# Substitutions in a minibinder against arsenate reductase

The starting design is a helical minibinder of 63 residues, set against a loop and an adjoining strand of arsenate reductase from the Terrabacteria group. All structures and outcomes here are computed predictions, untested by experiment.

Target sequence: MSNVLFVCLQNAGRSQISEALFTRHAGPGHQARSAGTTPAEHLHPEVLTAMAELGIDLSDRVPQKLTRELAEWADVVVTMGCGDECPFVPGVRYLDWELEDPAGRSLDDVRATRDEIDRRVRRLLDELA

Starting binder sequence: QEDYEFTEEDLRIIKTYTGYPYDPEYYKPMAAFMRAYREAEARGELGSKELMRALRAVLRAQQ

Here is the predicted structure of the unmutated complex.
């Protein structure tokens, strides 16, 4: 069982998609949470649409601020565009995913980011198995 | 000639945080990470931007 924390800038796109897809594929063996270094007020509308196409309803999700407590809960922290602002936590393994920020992007661009995240999540779950 | 000598503990620290073993092709980012780590450790403060930047440099170099 691994605790995985996905971190991006706003917790309104990349990390929310990552948490949702990780949870869908992991089943009960692993846990995921997500946060932003500068959280937005709401998820990006195009993200809600793209995830709904997969049958995943994120409309009740609220972006949250990354805290040291969240980072310390994690066994793995995956950063995706939060740069040097993510705190360094002793004993936590880090991954850095270069993903385009979906903010202000077309639905097609958000779909492409969603699909790339799906591929990376599946690879990560294989490593954790 | 390399200036930084990695100990076995240094290699364990690198493996812990990056998931990667030492690789001499990536000497520069790994040495920079260890210098930043030891400086932060000596201050009792591992939460510095410098340390996180050095860690990210290792992660990006190994991709």
């Amino acid at each position: 069982m691994s605790n995985v924390l996905f971190v991006c800038l706003q917790n309104a796109g990349r990390s929310q998609i990552s948490e949702a897809l990780f949870t869908r594929h992991a089943g009960p063996g692993h846990q995921a949470r997500s946060a932003g270094t500068t959280p937005a007020e709401h998820l990006h509308p195009e993200v809600l649409t793209a995830m709904a196409e997969l049958g995943i309803d994120l409309s009740d999700r609220v972006p949250q601020k990354l805290t040291r407590e969240l980072a310390e809960w994690a066994d793995v922290v995956v950063t995706m565009g939060c740069g040097d602002e993510c705190p360094f936590v002793p004993g936590v393994r880090y991954l850095d995913w270069e993903l385009e920020d979906p903010a202000g992007r077309s639905l097609d661009d958000v779909r492409a980011t969603r699909d790339e995240i799906d591929r990376r999540v599946r690879r990560l779950l294989d490593e954790l198995a | 000639q390399e200036d930084y000598e990695f100990t076995e503990e240094d290699l364990r620290i690198i493996k812990t945080y990056t998931g990667y073993p030492y690789d001499p092709e990536y000497y520069k980012p790994m040495a920079a990470f260890m210098r930043a780590y030891r400086e932060a450790e000596a201050r009792g403060e591992l939460g510095s931007k410098e340390l996180m930047r050095a860690l990210r440099a290792v992660l990006r170099a190994q991709q």

Binder residues Y17, F33, Y37, L46, L51, M52 and L55 gather around F88 in the target's loop. Along the target's strand, binder Y17 makes a backbone hydrogen bond with Y94, and binder L59 lies against Y94, L95 and D96. From the binder's third helix, K49, R53, R56 and R60 form salt bridges with the target's acidic D84, E85, D96 and E98. Every substitution below is in the binder, and the starting design is the first lead.

1. What does G47D do in the loop before the third helix? It is predicted to improve binding. Glycine only grazes target F88, whereas aspartate forms a salt bridge with target R68, rests against P87 and hydrogen bonds to the F88 backbone. These added contacts probably explain the gain, and this design becomes the current lead.

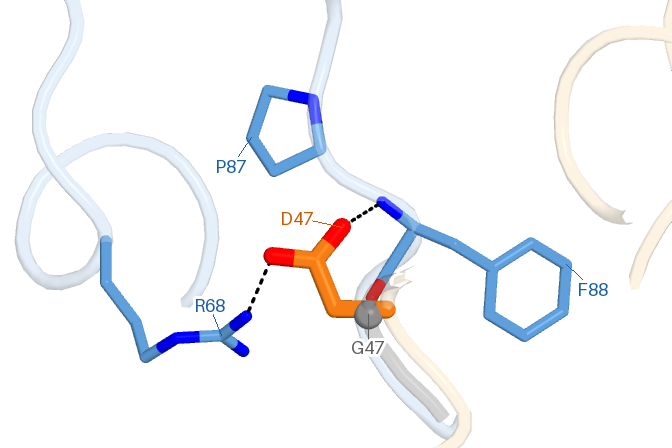
G47D beside target R68, P87 and F88, with the old side chain gray, the new one orange and target residues blue. The close-ups each come from a single predicted structure, whose polar contacts are dashed; some don't hold up in repeat predictions, and the text doesn't count them.

2. How do T18F, D47G and L51V fare together? The calculation disfavors them. Glycine gives up the aspartate's links to target R68, P87 and F88, while binder F18, like the threonine, hardly reaches the target. Binder V51 still meets target F88, but binder F33 no longer does, and binder R60 stops packing against target E98. No single substitution can be blamed.

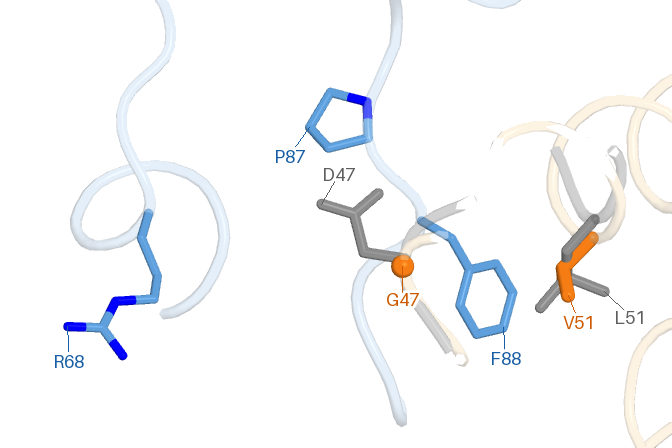
D47G and L51V with target R68, P87 and F88.

3. What follows from T18Y with R60H? The pair is predicted to impair binding severely. In the current lead, T18 skims target R93 and Y94, and R60 pairs with target D96 and E98. The new design has no reliable placement, though a shorter, mostly uncharged histidine would plausibly serve those acids poorly.

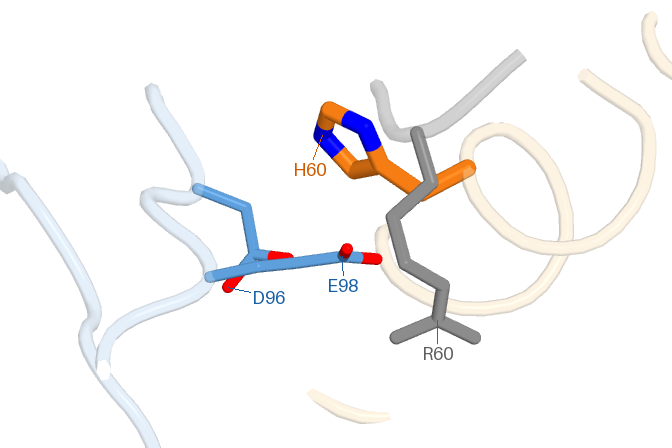
R60H laid onto the earlier design's pose, near target D96 and E98.

4. What happens with L51F alone? By the model, this design is far less likely to bind. Leucine sits against target F88 among other binder side chains, and with phenylalanine the model cannot settle on a complex. A rigid, larger ring may overcrowd that cluster.

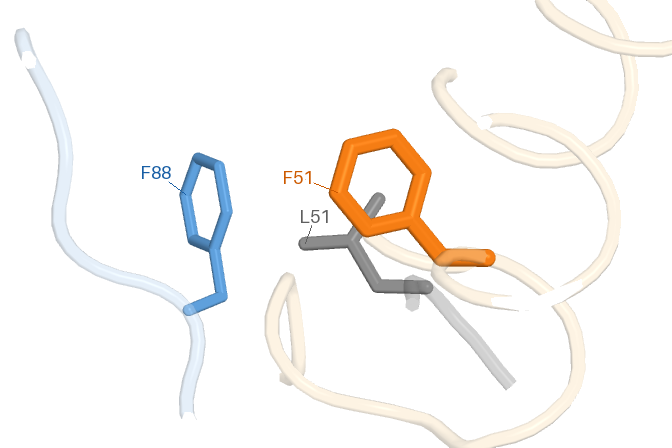
L51F next to target F88.

5. How does Y17M combine with L51V? The result is predicted to be advantageous, and both substitutions enter the current lead. In the first helix, M17 keeps the tyrosine's packing against target F88, P90 and Y94 and its backbone bond to Y94, but loses the contacts with G91. Binder V51 still touches target F88, while binder R60 loses its packing against target E98. The contacts do not explain the gain.

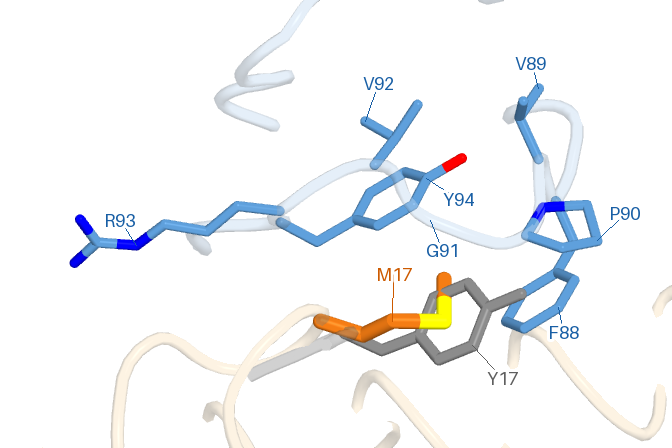
Y17M along target residues F88 to Y94.

6. What is the effect of K49Y in the third helix? It is predicted to be neutral, and the current lead keeps lysine. A salt bridge with target E85 gives way to a glancing contact with D84. That bridge seems to contribute little, as is common for charge pairs exposed to water.

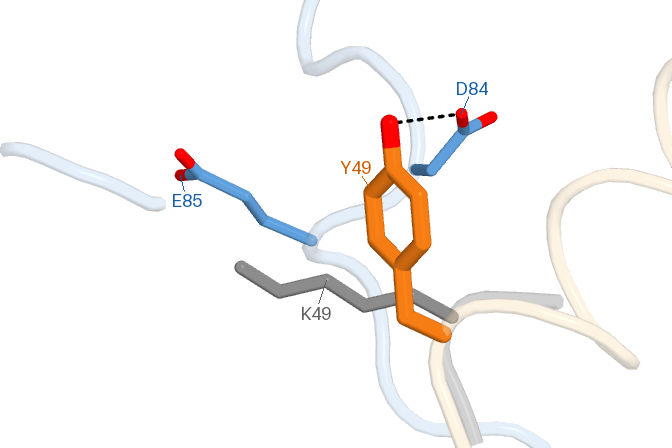
K49Y with target D84 and E85.

7. Where do D47F and R56Y leave the design? They are strongly disfavored by the calculation. In the current lead, D47 pairs with target R68, while R56 pairs with target D84 and D96 and hydrogen bonds to the G83 backbone. No dependable pose emerges for the aromatic replacements, perhaps because neither can supply a complementary charge.

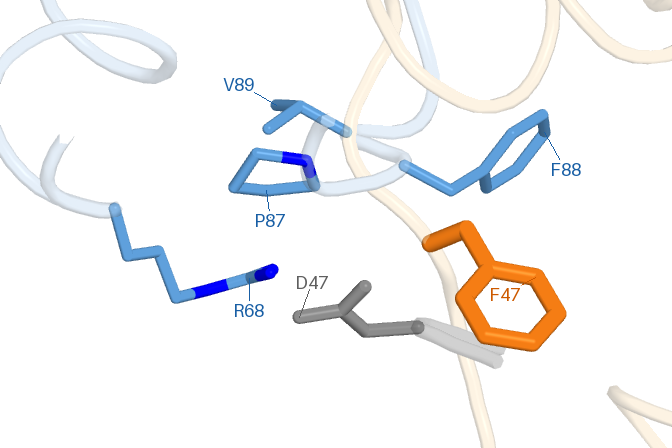
D47F overlaid on the earlier pose, with target R68, P87, F88 and V89.

8. What about F33G, Y37I and D47L at once? The combination is predicted to be highly damaging. The rings of F33 and Y37, on the binder's second helix, ordinarily lie against target F88. Removing them along with the charge at binder position 47 may undo both nonpolar and polar contacts, but the new arrangement is too uncertain to tell.

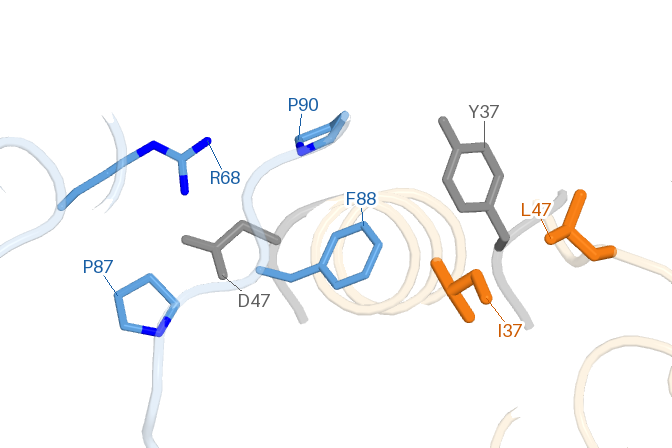
D47L and Y37I on the earlier pose, with target R68, P87, F88 and P90.

9. And D47L by itself? It is predicted to impair binding greatly. Leucine keeps the contact with target P87 but loses the salt bridge to R68 and the hydrogen bond to the F88 backbone. A new contact between binder M52 and target C86 does not compensate. The likely problem is a bulky nonpolar group set beside polar partners that it cannot satisfy.

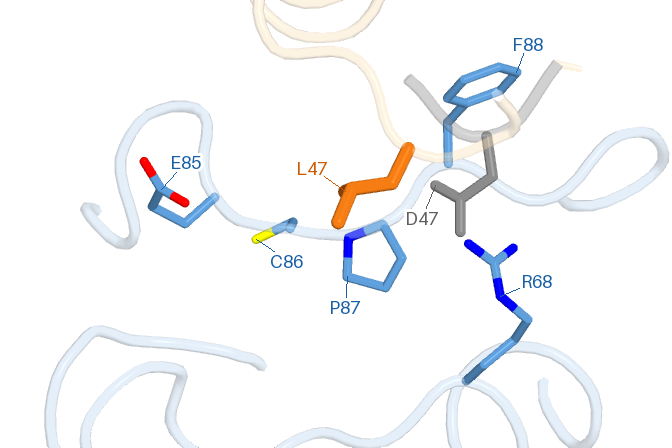
D47L among target R68, E85, C86, P87 and F88.

10. How does the model treat T18L, D47G and L59H? It finds the design much less likely to bind. Binder position 18 stays marginal, and G47 only brushes target R68 and F88. Binder H59 trades leucine's packing along target Y94, L95 and D96 for a hydrogen bond to the Y94 backbone, and binder Q63 loses its bond to target D96. Poorer coverage of the strand may contribute.

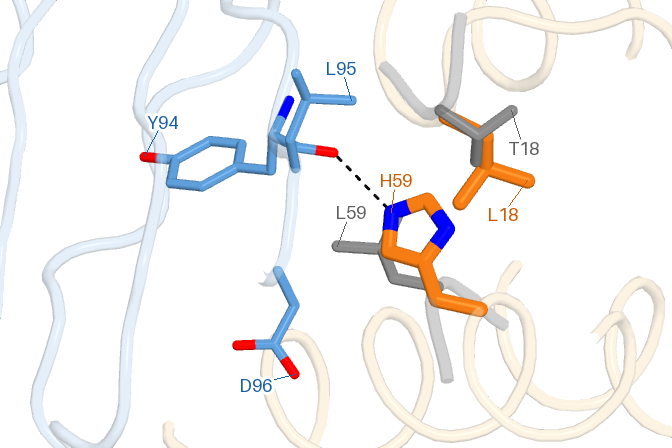
L59H and T18L with target Y94, L95 and D96.

11. What comes of pairing D47L with Q63M? This is predicted to be very deleterious. The binder's terminal glutamine hydrogen bonds to the backbone of target D96 in the current lead, and the new design cannot be placed with confidence. Since D47L alone is already so costly, the methionine's share is unknown.

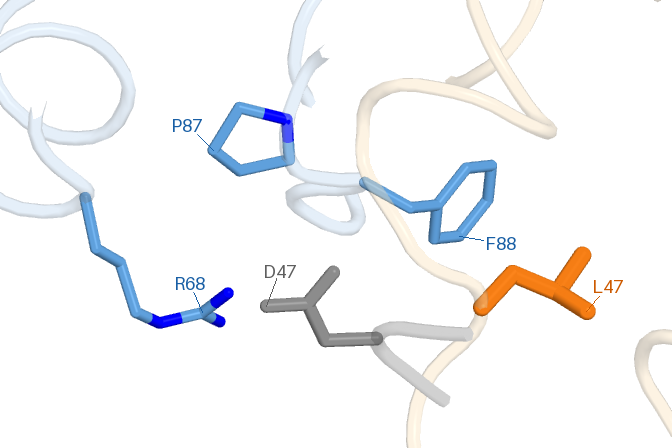
D47L superimposed on the earlier pose, near target R68, P87 and F88.

12. What do T18Q and K49V bring? The calculation disfavors them heavily. Binder T18 scarcely meets the target, and the bridge from binder K49 to target E85 appears dispensable in design 6, so the old contacts offer little explanation, and no trustworthy new pose is available. Valine's poor fit to helices is one possibility.

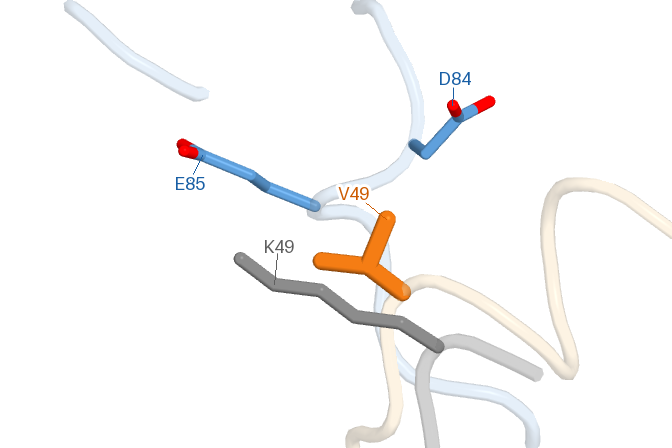
K49V near target D84 and E85.

13. How does L59D play out opposite the target's strand? Binding is predicted to be sharply impaired. Leucine covers target Y94, L95 and D96, whereas the aspartate design finds no clear position. It probably sacrifices nonpolar packing while bringing a negative charge close to target D96.

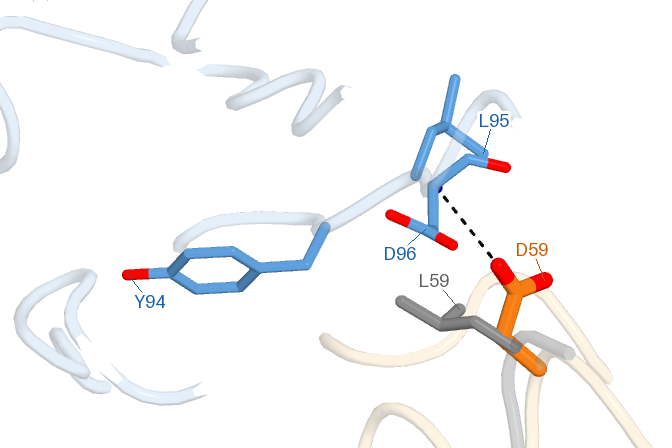
L59D with target Y94, L95 and D96.

14. What results from M17H, Y20R and D47G? The set is favored by the calculation and is carried forward as the current lead. Binder H17 gives up packing against target Y94 but keeps the backbone bond to it, stays against F88 and P90, and adds packing and a hydrogen bond at G91. Loop position 20 of the binder makes no lasting contact with either side chain, and G47 forfeits the aspartate's interactions. Histidine's compact polar ring may suit the target's loop, although its effect is not isolated.

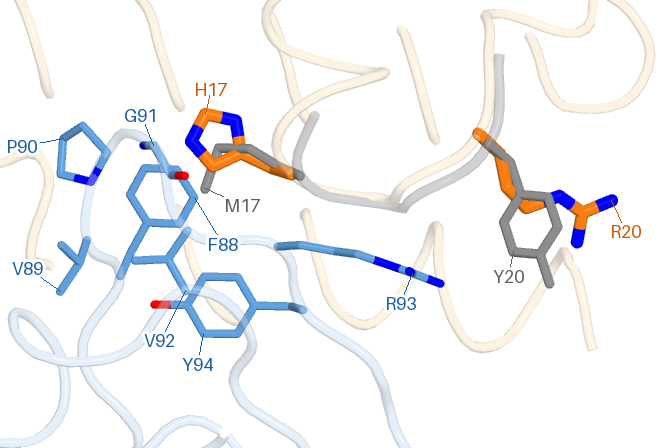
M17H and Y20R with target residues F88 to Y94.

15. How do H17L and R60K compare with the current lead? They are predicted to be strongly deleterious. Binder L17 touches target F88 and Y94 but loses P90 and G91, and binder L46 shifts from target P90 to F88. The shorter K60 barely reaches target E98, where arginine makes a salt bridge. Either substitution could account for the drop.

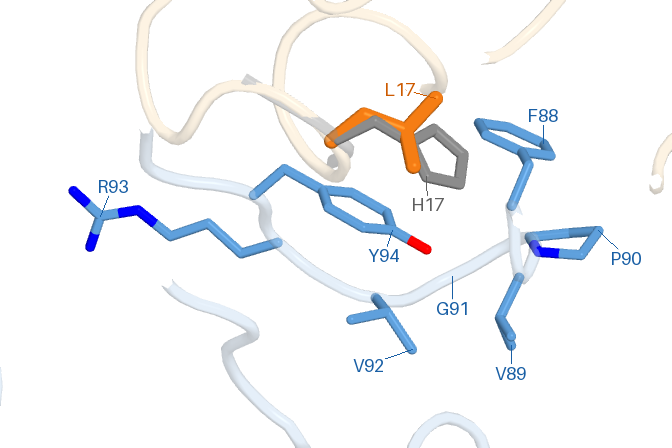
H17L beside target residues F88 to Y94.

16. What if F33Y accompanies L59M? By the model, binding becomes far less likely. Binder F33 meets target F88 and binder L59 lies along the target's strand, but their replacements yield no convincing complex. An added hydroxyl or a longer, more flexible chain may disturb a close fit.

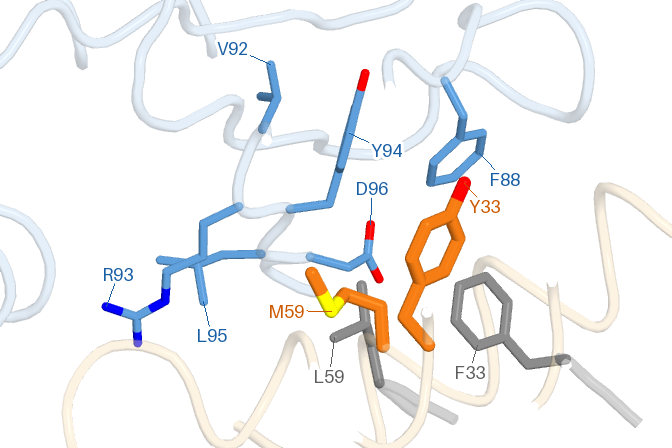
L59M and F33Y with target F88 and V92 to D96.

17. What is the verdict on H17Y with M52R? The pair is predicted to be severely damaging. Its pose is unresolved, but tyrosine at binder position 17 contacts the target's loop much as histidine does in earlier leads. Suspicion therefore falls on M52R, which puts a charge where methionine nestles against target D84, F88 and Y94.

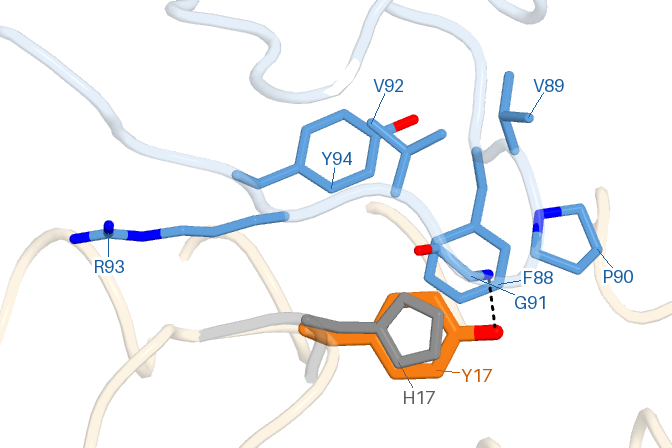
H17Y alongside target residues F88 to Y94.

18. How do L46F, R53Q and L55F perform? They are greatly disfavored by the calculation. Binder F46 reaches target F88 as well as P90, and binder F55 retains target F88 and Y94. Binder Q53 touches target D84 without the former salt bridge. Elsewhere, binder R56 gains packing against target D84 and binder L59 loses target L95. Lost charge or crowding by the rings could be responsible.

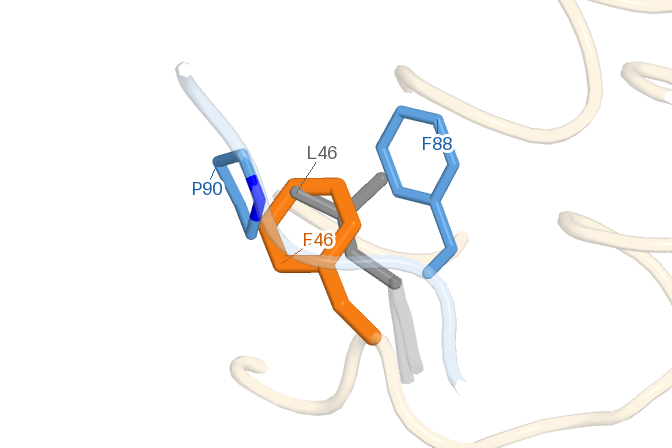
L46F with target F88 and P90.

19. What does the charge reversal R56E do? It is predicted to impair binding markedly. Arginine pairs with target D84 and hydrogen bonds to the G83 backbone, while glutamate only skirts C82 and G83. Binder R53 also stops packing against target D84. Repulsion from this acidic patch is the likely cause.

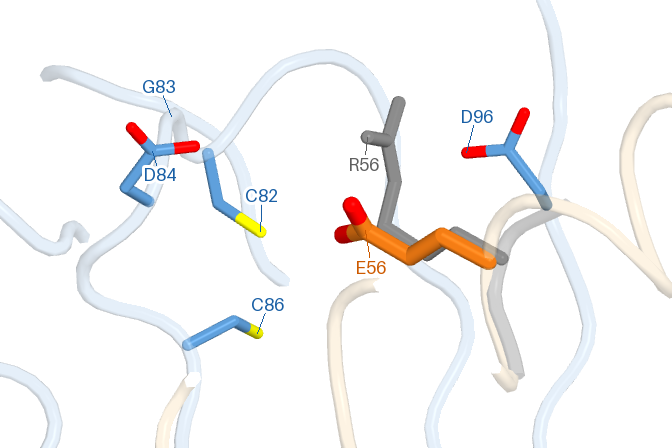
R56E among target C82, G83, D84, C86 and D96.

Design 14 is the best overall. It differs from the start by Y17H, Y20R and L51V, has a confidently modelled interface and is predicted to be far more likely to bind.

Final binder sequence: QEDYEFTEEDLRIIKTHTGRPYDPEYYKPMAAFMRAYREAEARGELGSKEVMRALRAVLRAQQ

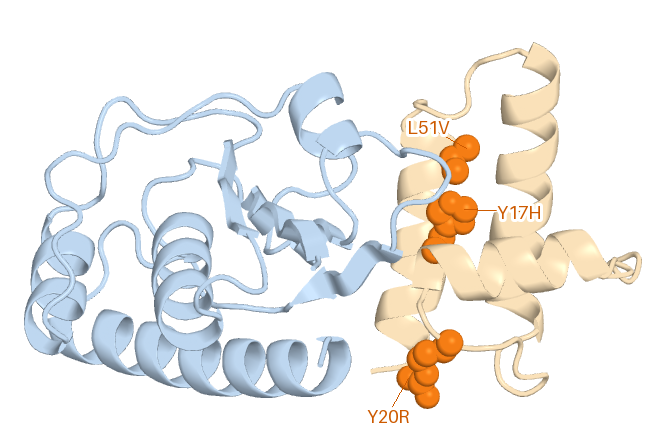
The final complex, with the target pale blue, the binder pale orange and side chains that differ from the start as orange spheres.

The predictions favor a binder that surrounds target F88 with closely fitted nonpolar and aromatic side chains, here F33, Y37, V51, M52 and L55. Binder position 51 accepts leucine or valine, while phenylalanine is disfavored. Binder position 17 makes a backbone bond to target Y94 in every lead, and the best design uses a histidine there that also reaches target P90 and G91. Against the target's strand, the model prefers leucine at binder position 59 and strongly disfavors aspartate.

Around this core, the predictions favor positive charge facing the target's acids, most clearly arginine at binder position 56. Arginines at 53 and 60 have support only from combined substitutions, and the salt bridge from binder K49 appears optional. Binder position 47 is best kept as aspartate, which pairs with target R68, or as the glycine of the final design, with bulky nonpolar side chains avoided.